Interviewer: The target is ClpS, the Clp protease adaptor, from Flavobacteriales: MSMNPEIDVLEEVLTVEETVDKKDLIVFNDDVNSFDHVINSLIKVCKHKPIQAEQCTFIVHYKGKCQVKRGDYEQLEPMCVALHDRGISAEIQ

The starting minibinder has 63 residues: MSRKERRKLKIFILKISFKDLIEILEEFKNGEMSKEELKEALEDWIRVMKTVMAPTAEELLAQ

Folding the sequences together gives this model.
């Protein structure tokens, strides 16, 4: 039970907004690409800060996949194509 | 990957994740980020952390 009603309201609002028209760009692990290649690709394609790209690359290694960007399909599709052009396994889900 | 290697990797990822959070908060403190941008950055950070903290299939089945 929440002791803070402001936190309850924030959780409700965030939940509603996250369900509308948003998709995730997911990068999958493979045995071909070096860590540096994936890191640099996330910076260039998904506009990650270096720390974000490093984090996601290690999560891909740890969990087998990582969401790297959230947005509308029209925003994600060119990123997904660019990652594929770089030899990186990715999907919009 | 061995249990020891997975634990070391998780700890390393958590360290990187806290560094990222510190950078987000510093950007806001320094006026480099709007309130709306902070909200989005924190939501993204939380979403990624849920992935990191979720148990693996191996952890759920065996431990």
């Amino acid at each position: 039970m929440s002791m803070n009603p402001e936190i309850d309201v924030l959780e409700e609002v965030l939940t509603v907004e996250e369900t509308v028209d948003k998709k995730d760009l997911i990068v999958f692990n493979d045995d071909v690409n070096s860590f540096d290649h994936v890191i640099n690709s996330l910076i260039k394609v998904c506009k990650h800060k270096p720390i974000q790209a490093e984090q996601c690359t290690f999560i891909v290694h740890y969990k087998g996949k990582c969401q790297v960007k959230r947005g509308d399909y029209e925003q994600l599709e060119p990123m997904c194509v660019a990652l594929h052009d770089r030899g990186i396994s990715a999907e919009i889900q | 990957m061995s249990r020891k290697e997975r634990r070391k990797l998780k700890i390393f990822i958590l360290k990187i994740s806290f560094k990222d959070l510190i950078e987000i908060l510093e950007e806001f403190k320094n006026g480099e980020m709007s309130k709306e941008e902070l909200k989005e950055a924190l939501e993204d950070w939380i979403r990624v952390m849920k992935t990191v903290m979720a148990p693996t299939a191996e952890e759920l089945l065996a431990q």

Where do they meet?

Designer: Mostly along one target helix. The binder's first helix lies against the target's Ile51, Gln55, Phe58, Ile59 and Tyr62, while its second helix and the following loop reach the target's Ile59, Lys63 and Arg70. All structures and outcomes here are computed predictions, plausible but untested by experiment.

Interviewer: The starting design is our template, the best so far. The first round is I13F/K39N. Binder Ile13 rests on target Phe58, Ile59 and Tyr62; binder Lys39 has no lasting contact. True or false: predicted binding weakens.

Designer: True, by a lot. The variant has no reliable placement on the target. An aromatic ring may be too bulky at 13, though the two replacements aren't separated.

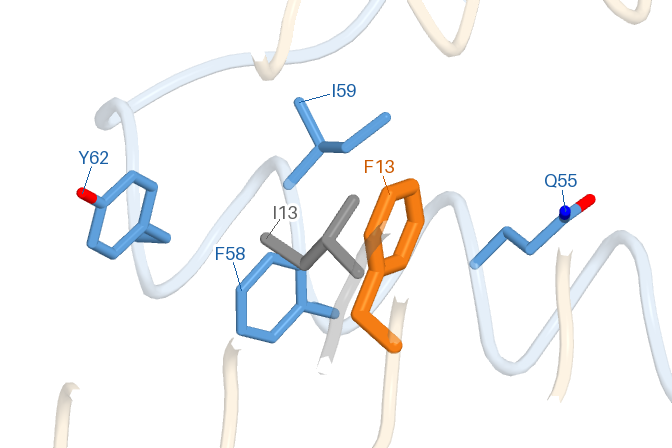
I13F, with the old side chain gray, the new one orange, and target Gln55, Phe58, Ile59 and Tyr62 blue. Only one of the repeated predictions is pictured each time, with dashes for its possible hydrogen bonds; the text goes by what most predictions agree on, which may be fewer bonds.

Interviewer: Val48, in the binder's second helix, grazes target Gln55, Ile59 and Gln67. What's the outcome of V48W?

Designer: A large predicted reduction in binding, with no convincing bound arrangement. Tryptophan probably needs more room than this spot offers.

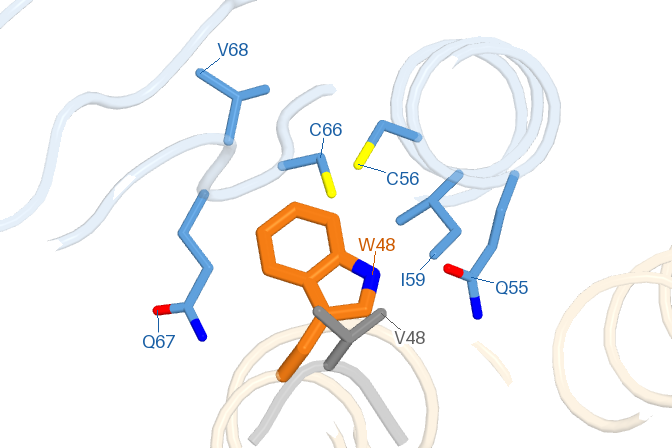
V48W laid onto the earlier design's pose, near target Gln55, Ile59 and Gln67.

Interviewer: Ser17, in the binder's first helix, hydrogen-bonds to target Gln55. Is the binder worse after S17M?

Designer: No, it is predicted to bind better and becomes the template. Met17 lies against Gln55, which now bonds to binder Asp20. Binder Glu59 gains a salt bridge to target Lys63, while binder Thr51 loses its backbone bond there and binder Glu23 its bridge to target Lys49. Removing the hydroxyl may free Gln55 for another partner.

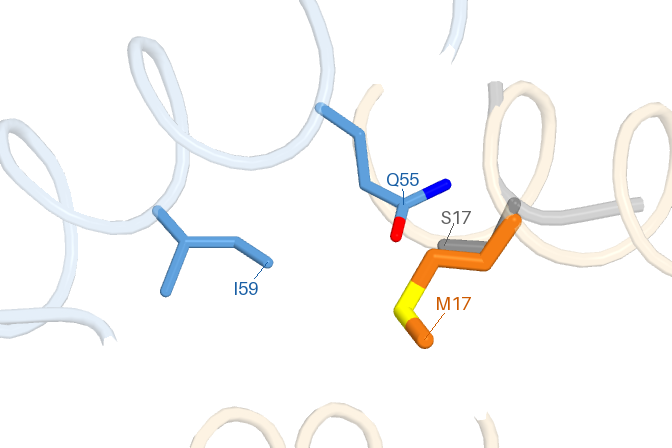
S17M beside target Gln55 and Ile59.

Interviewer: V48N replaces the binder valine that skims target Gln55, Ile59, Cys66 and Gln67. Would one anticipate weaker binding?

Designer: No, better binding is expected, and the replacement is kept. Asn48 hydrogen-bonds to target Gln55 and sits against Ile59, although binder Ile16 leaves target Ile51. A compact amide seems to suit this partly polar spot.

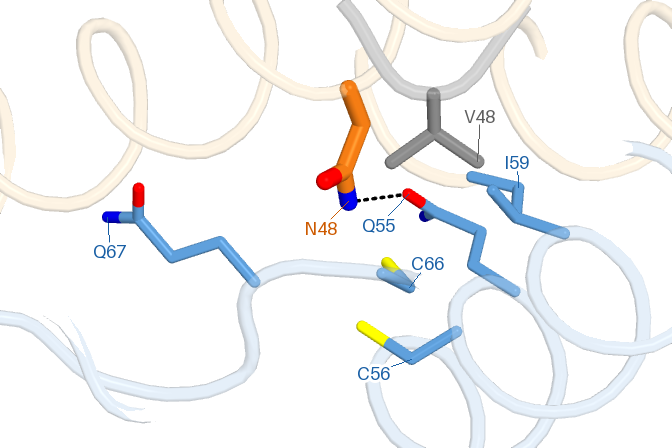
V48N among target Gln55, Ile59, Cys66 and Gln67.

Interviewer: In the binder's first helix, Leu9 touches target His61 and Tyr62, and Glu27 pairs with target Lys49. True or false: L9N/E27H lowers predicted affinity.

Designer: True, sharply. Asn9 keeps only Tyr62, His27 has no stable partner, and binder Met1 and Arg6 let go of target His61 and Tyr62, respectively. Lost hydrophobic cover, the lost salt bridge, or both could be responsible.

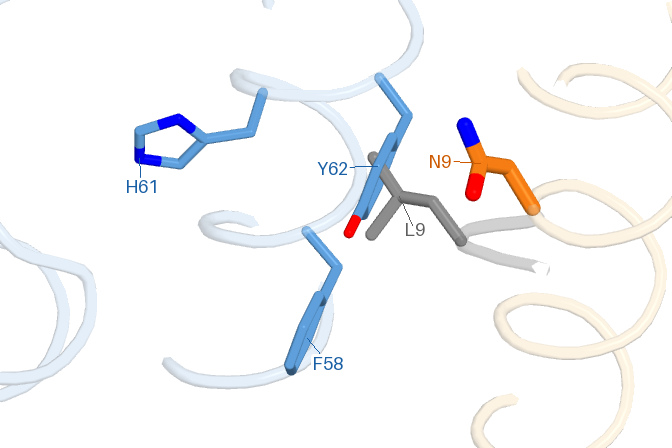
L9N near target Phe58, His61 and Tyr62.

Interviewer: Glu59, in the binder's third helix, forms that salt bridge with target Lys63. What comes of E59P?

Designer: No meaningful shift in predicted binding, so the template stands. Pro59 makes no regular contact, which suggests the bridge contributes little.

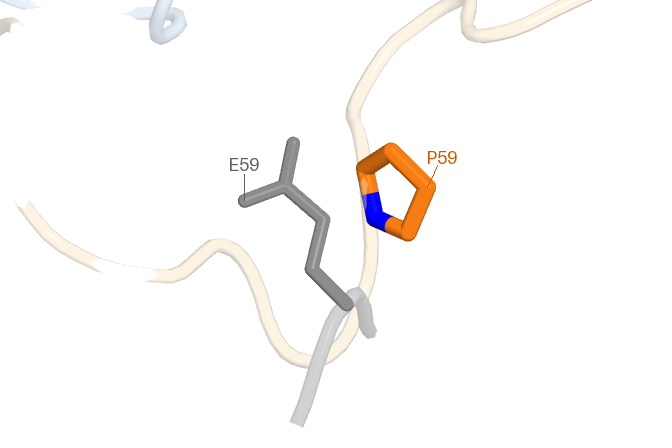
E59P, with the old binder laid onto the new pose and no target residue near enough to draw.

Interviewer: Binder Asp20 touches target Ile51 and bonds to Gln55. Ala54, in the binder's loop, has a backbone hydrogen bond to target Lys63. Is D20N/A54V a worse binder?

Designer: No, modelled binding improves, and both replacements enter the template. Asn20 and Val54 keep those bonds. Binder Asn48 adds one to the backbone of target Gln67, and binder Ile16 and Glu23 meet target Phe58 and Ile51, respectively, while binder Met1 leaves target His61. The binder may seat more snugly, but neither replacement can take sole credit.

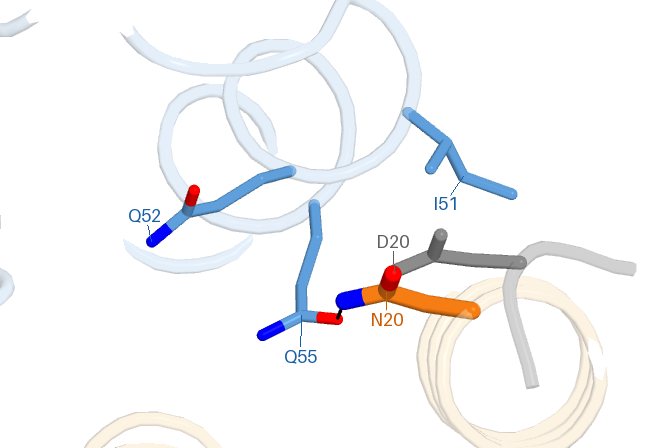
D20N beside target Ile51, Gln52 and Gln55.

Interviewer: So binder Asn48 bonds to target Gln55 and Gln67 and touches Ile59. Would one expect N48I to bind less well?

Designer: Yes, weaker binding is expected. Ile48 leans on target Gln67, but its hydrocarbon side chain cannot form either hydrogen bond, which likely explains the drop.

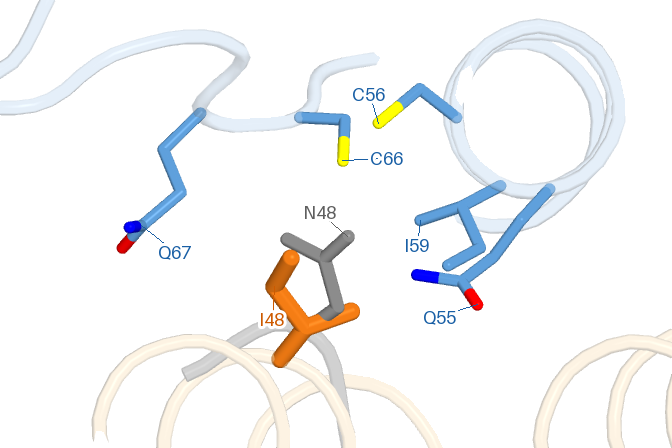
N48I among target Gln55, Ile59, Cys66 and Gln67.

Interviewer: Leu42, in the binder's second helix, has no persistent target contact. True or false: L42F is predicted to bind less tightly.

Designer: False; computed binding is roughly equal, and leucine stays. Phe42 reaches target Val9 and Leu10, outside the main site, where extra contact apparently adds little.

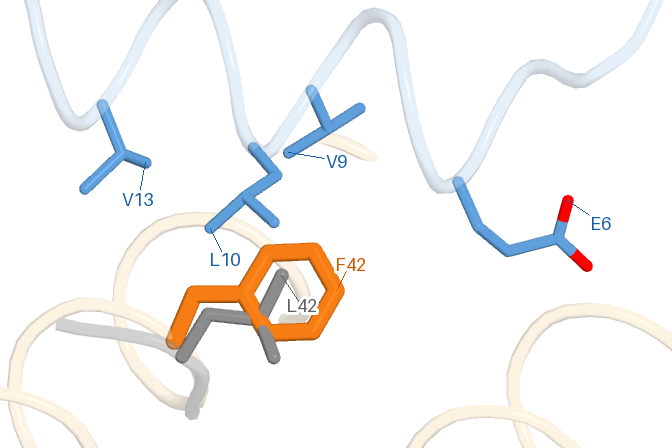
L42F near target Glu6, Val9, Leu10 and Val13.

Interviewer: Binder Ile13 still nestles against target Phe58, Ile59 and Tyr62, and binder Lys39 remains unengaged. What's the outcome of I13Y/K39R?

Designer: A large reduction in predicted affinity. Tyr13 keeps Phe58 and Tyr62 but loses Ile59, and Arg39 finds no partner. Binder Arg6 loses its bond to the backbone of target Tyr62, and binder Leu9 leaves target His61. Bulk at 13 is again the suspect, though both aromatic rounds also alter 39.

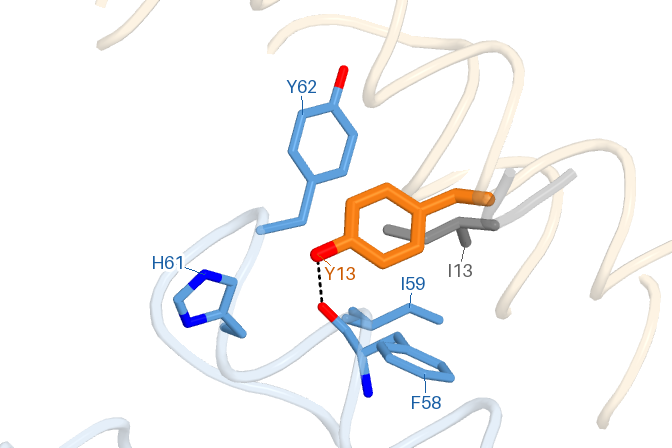
I13Y beside target Phe58, Ile59, His61 and Tyr62.

Interviewer: Pro55, in the binder's loop, only brushes target Lys63. Is the binder worse after P55I?

Designer: Yes, it is predicted to bind far worse. Ile55 holds no contact, binder Leu9 leaves target His61, and binder Asn48 loses its bond to target Gln67. The local contact can't explain so much; proline's rigid backbone may hold the loop in shape.

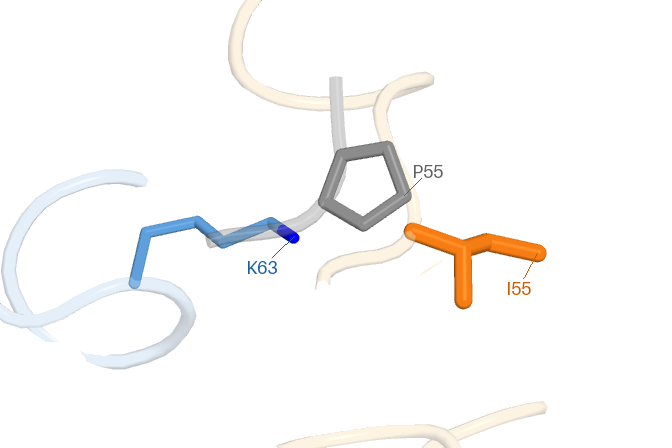
P55I near target Lys63.

Interviewer: Ile16, in the binder's first helix, touches target Ile51, Glu54, Gln55 and Phe58. Would one anticipate weaker binding from I16R?

Designer: Yes, that is the prediction. Arg16 forms a salt bridge with target Glu54 but gives up the packing. An ion pair, which competes with water, seems a poor trade for that nonpolar fit.

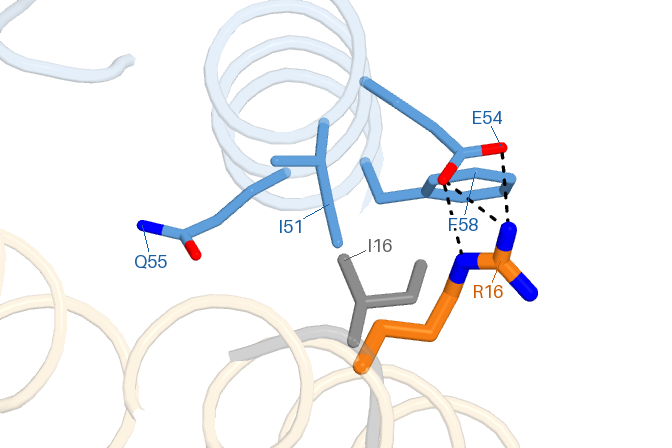
I16R among target Ile51, Glu54, Gln55 and Phe58.

Interviewer: Lys35, in the binder's second helix, has no regular partner on the target. True or false: K35E weakens modelled binding.

Designer: False; the prediction is about equal, and the template is unchanged. Glu35 has no partner either, so the charge reversal probably goes unfelt.

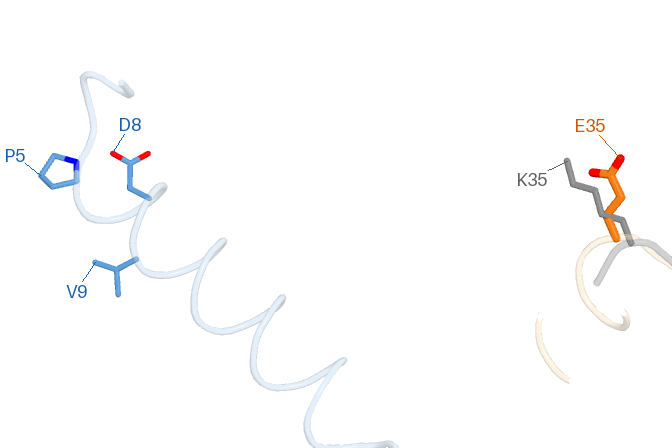
K35E with target Pro5, Asp8 and Val9.

Interviewer: What about I13V, shortening the binder isoleucine that meets target Phe58, Ile59 and Tyr62?

Designer: No meaningful shift is predicted, so isoleucine stays. Val13 keeps both rings but loses Ile59, and binder Val52 picks up target Tyr62. Since valine loses Ile59 harmlessly, that loss alone is unlikely to explain the tyrosine round.

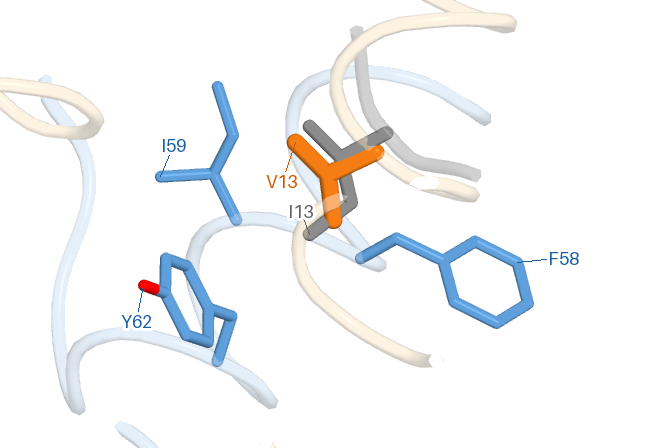
I13V beside target Phe58, Ile59 and Tyr62.

Interviewer: Binder Met17 lies on target Gln55, and binder Lys19 on target Ile51. Is M17G/K19R a worse binder?

Designer: No, predicted binding is about the same, and neither is adopted. Both contacts become faint. Target Gln55 loses its bond to binder Asn20 but gains a backbone hydrogen bond with binder Ile13, which may compensate. Methionine's bulk looks dispensable, at least alongside Arg19.

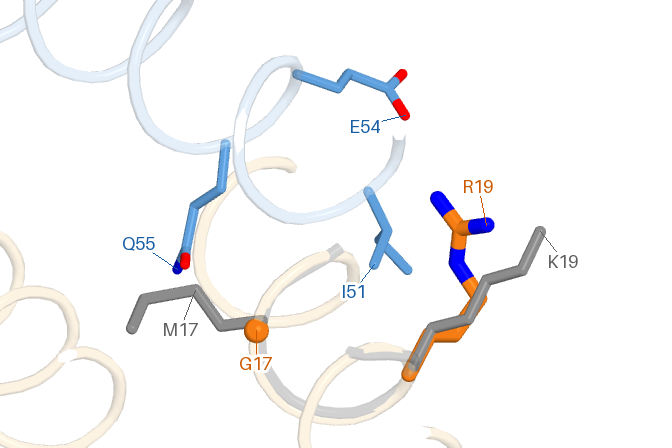
M17G/K19R near target Ile51, Glu54 and Gln55, with the old binder laid onto the new pose.

Interviewer: Phe28, in the binder's first helix, makes no sustained target contact. Would one expect F28N to bind less well?

Designer: No, comparable binding is expected, and the template stands. Asn28 also stays out of the interface, which is presumably why.

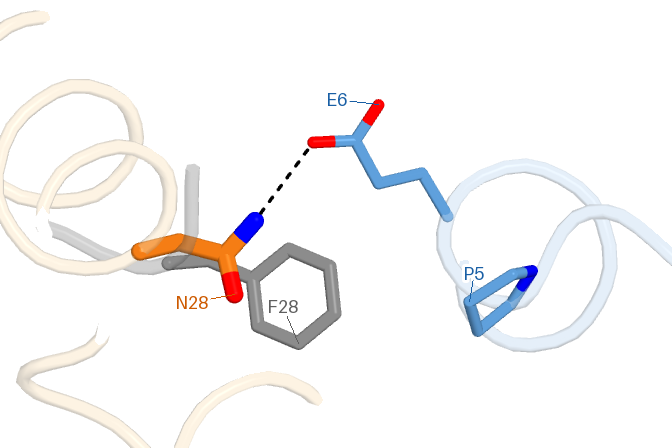
F28N with target Pro5 and Glu6.

Interviewer: Binder Leu9 touches target His61 and Tyr62, while binder Asn48 links target Gln55, Ile59 and Gln67. True or false: L9M/N48H lowers predicted affinity.

Designer: True, greatly. Met9 keeps leucine's partners, while His48 holds Gln67 but loses Gln55 and Ile59. Binder Arg6 also leaves target Tyr62. The histidine ring may fit poorly where the amide sat, though Met9 could share the blame.

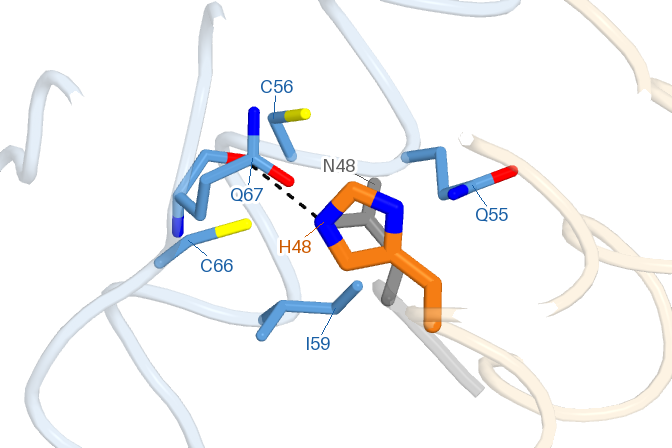
N48H among target Gln55, Ile59, Cys66 and Gln67.

Interviewer: Binder Met17 rests on target Gln55; binder Asn20 bonds to it and touches target Ile51. What's the outcome of M17S/N20D, which restores the starting residues there?

Designer: A large predicted reduction. Ser17 bonds to Gln55 again, and Asp20 keeps only Ile51. Binder Ile16 leaves target Phe58, and binder Asn48 loses its bond to target Gln67. Serine may divert Gln55 into a less favorable arrangement, but its effect isn't separated from aspartate's.

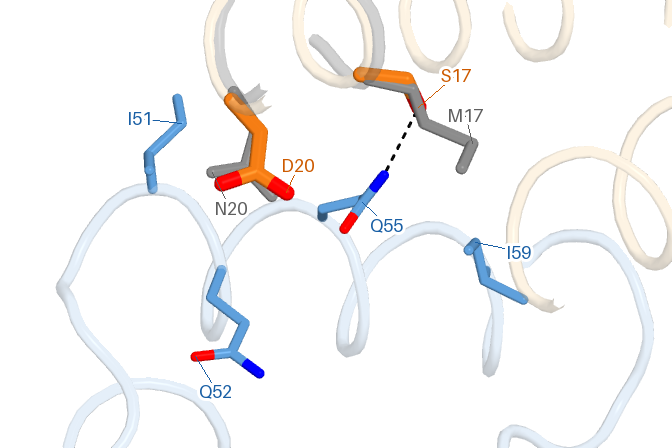
M17S/N20D near target Ile51, Gln52, Gln55 and Ile59.

Interviewer: Which design comes out best overall?

Designer: The one carrying S17M/D20N/V48N/A54V. It is predicted to bind far better than the start, with a confidently modelled interface. Its sequence is: MSRKERRKLKIFILKIMFKNLIEILEEFKNGEMSKEELKEALEDWIRNMKTVMVPTAEELLAQ

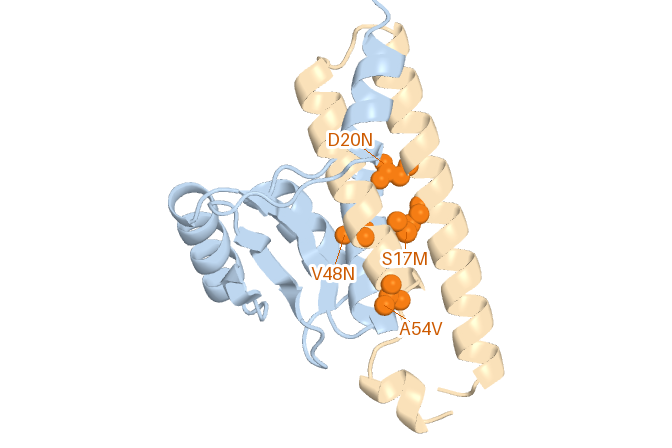
The whole final complex, with the target pale blue, the binder pale orange, and side chains that differ from the start as orange spheres.

Interviewer: What does this target want from a binder?

Designer: The predictions favor an aliphatic stripe at binder positions 9, 13 and 16, covering the target helix from Ile51 to Tyr62. That means leucine at 9, isoleucine or valine at 13, and isoleucine rather than arginine at 16. They also favor neutral amides around target Gln55, most clearly binder Asn48, which can reach the backbone of target Gln67 too. Binder Asn20 is supported only by paired replacements, and methionine beats serine at 17.

The predictions argue for keeping binder Pro55 and avoiding bulky or purely hydrophobic side chains at 48. With less certainty, because the replacements come in pairs, they disfavor aromatic rings at 13, asparagine at 9, and losing binder Glu27's bridge to target Lys49. The replacements at binder positions 28, 35, 42 and 59 hardly move computed binding, so the fit along that one target helix appears to matter most.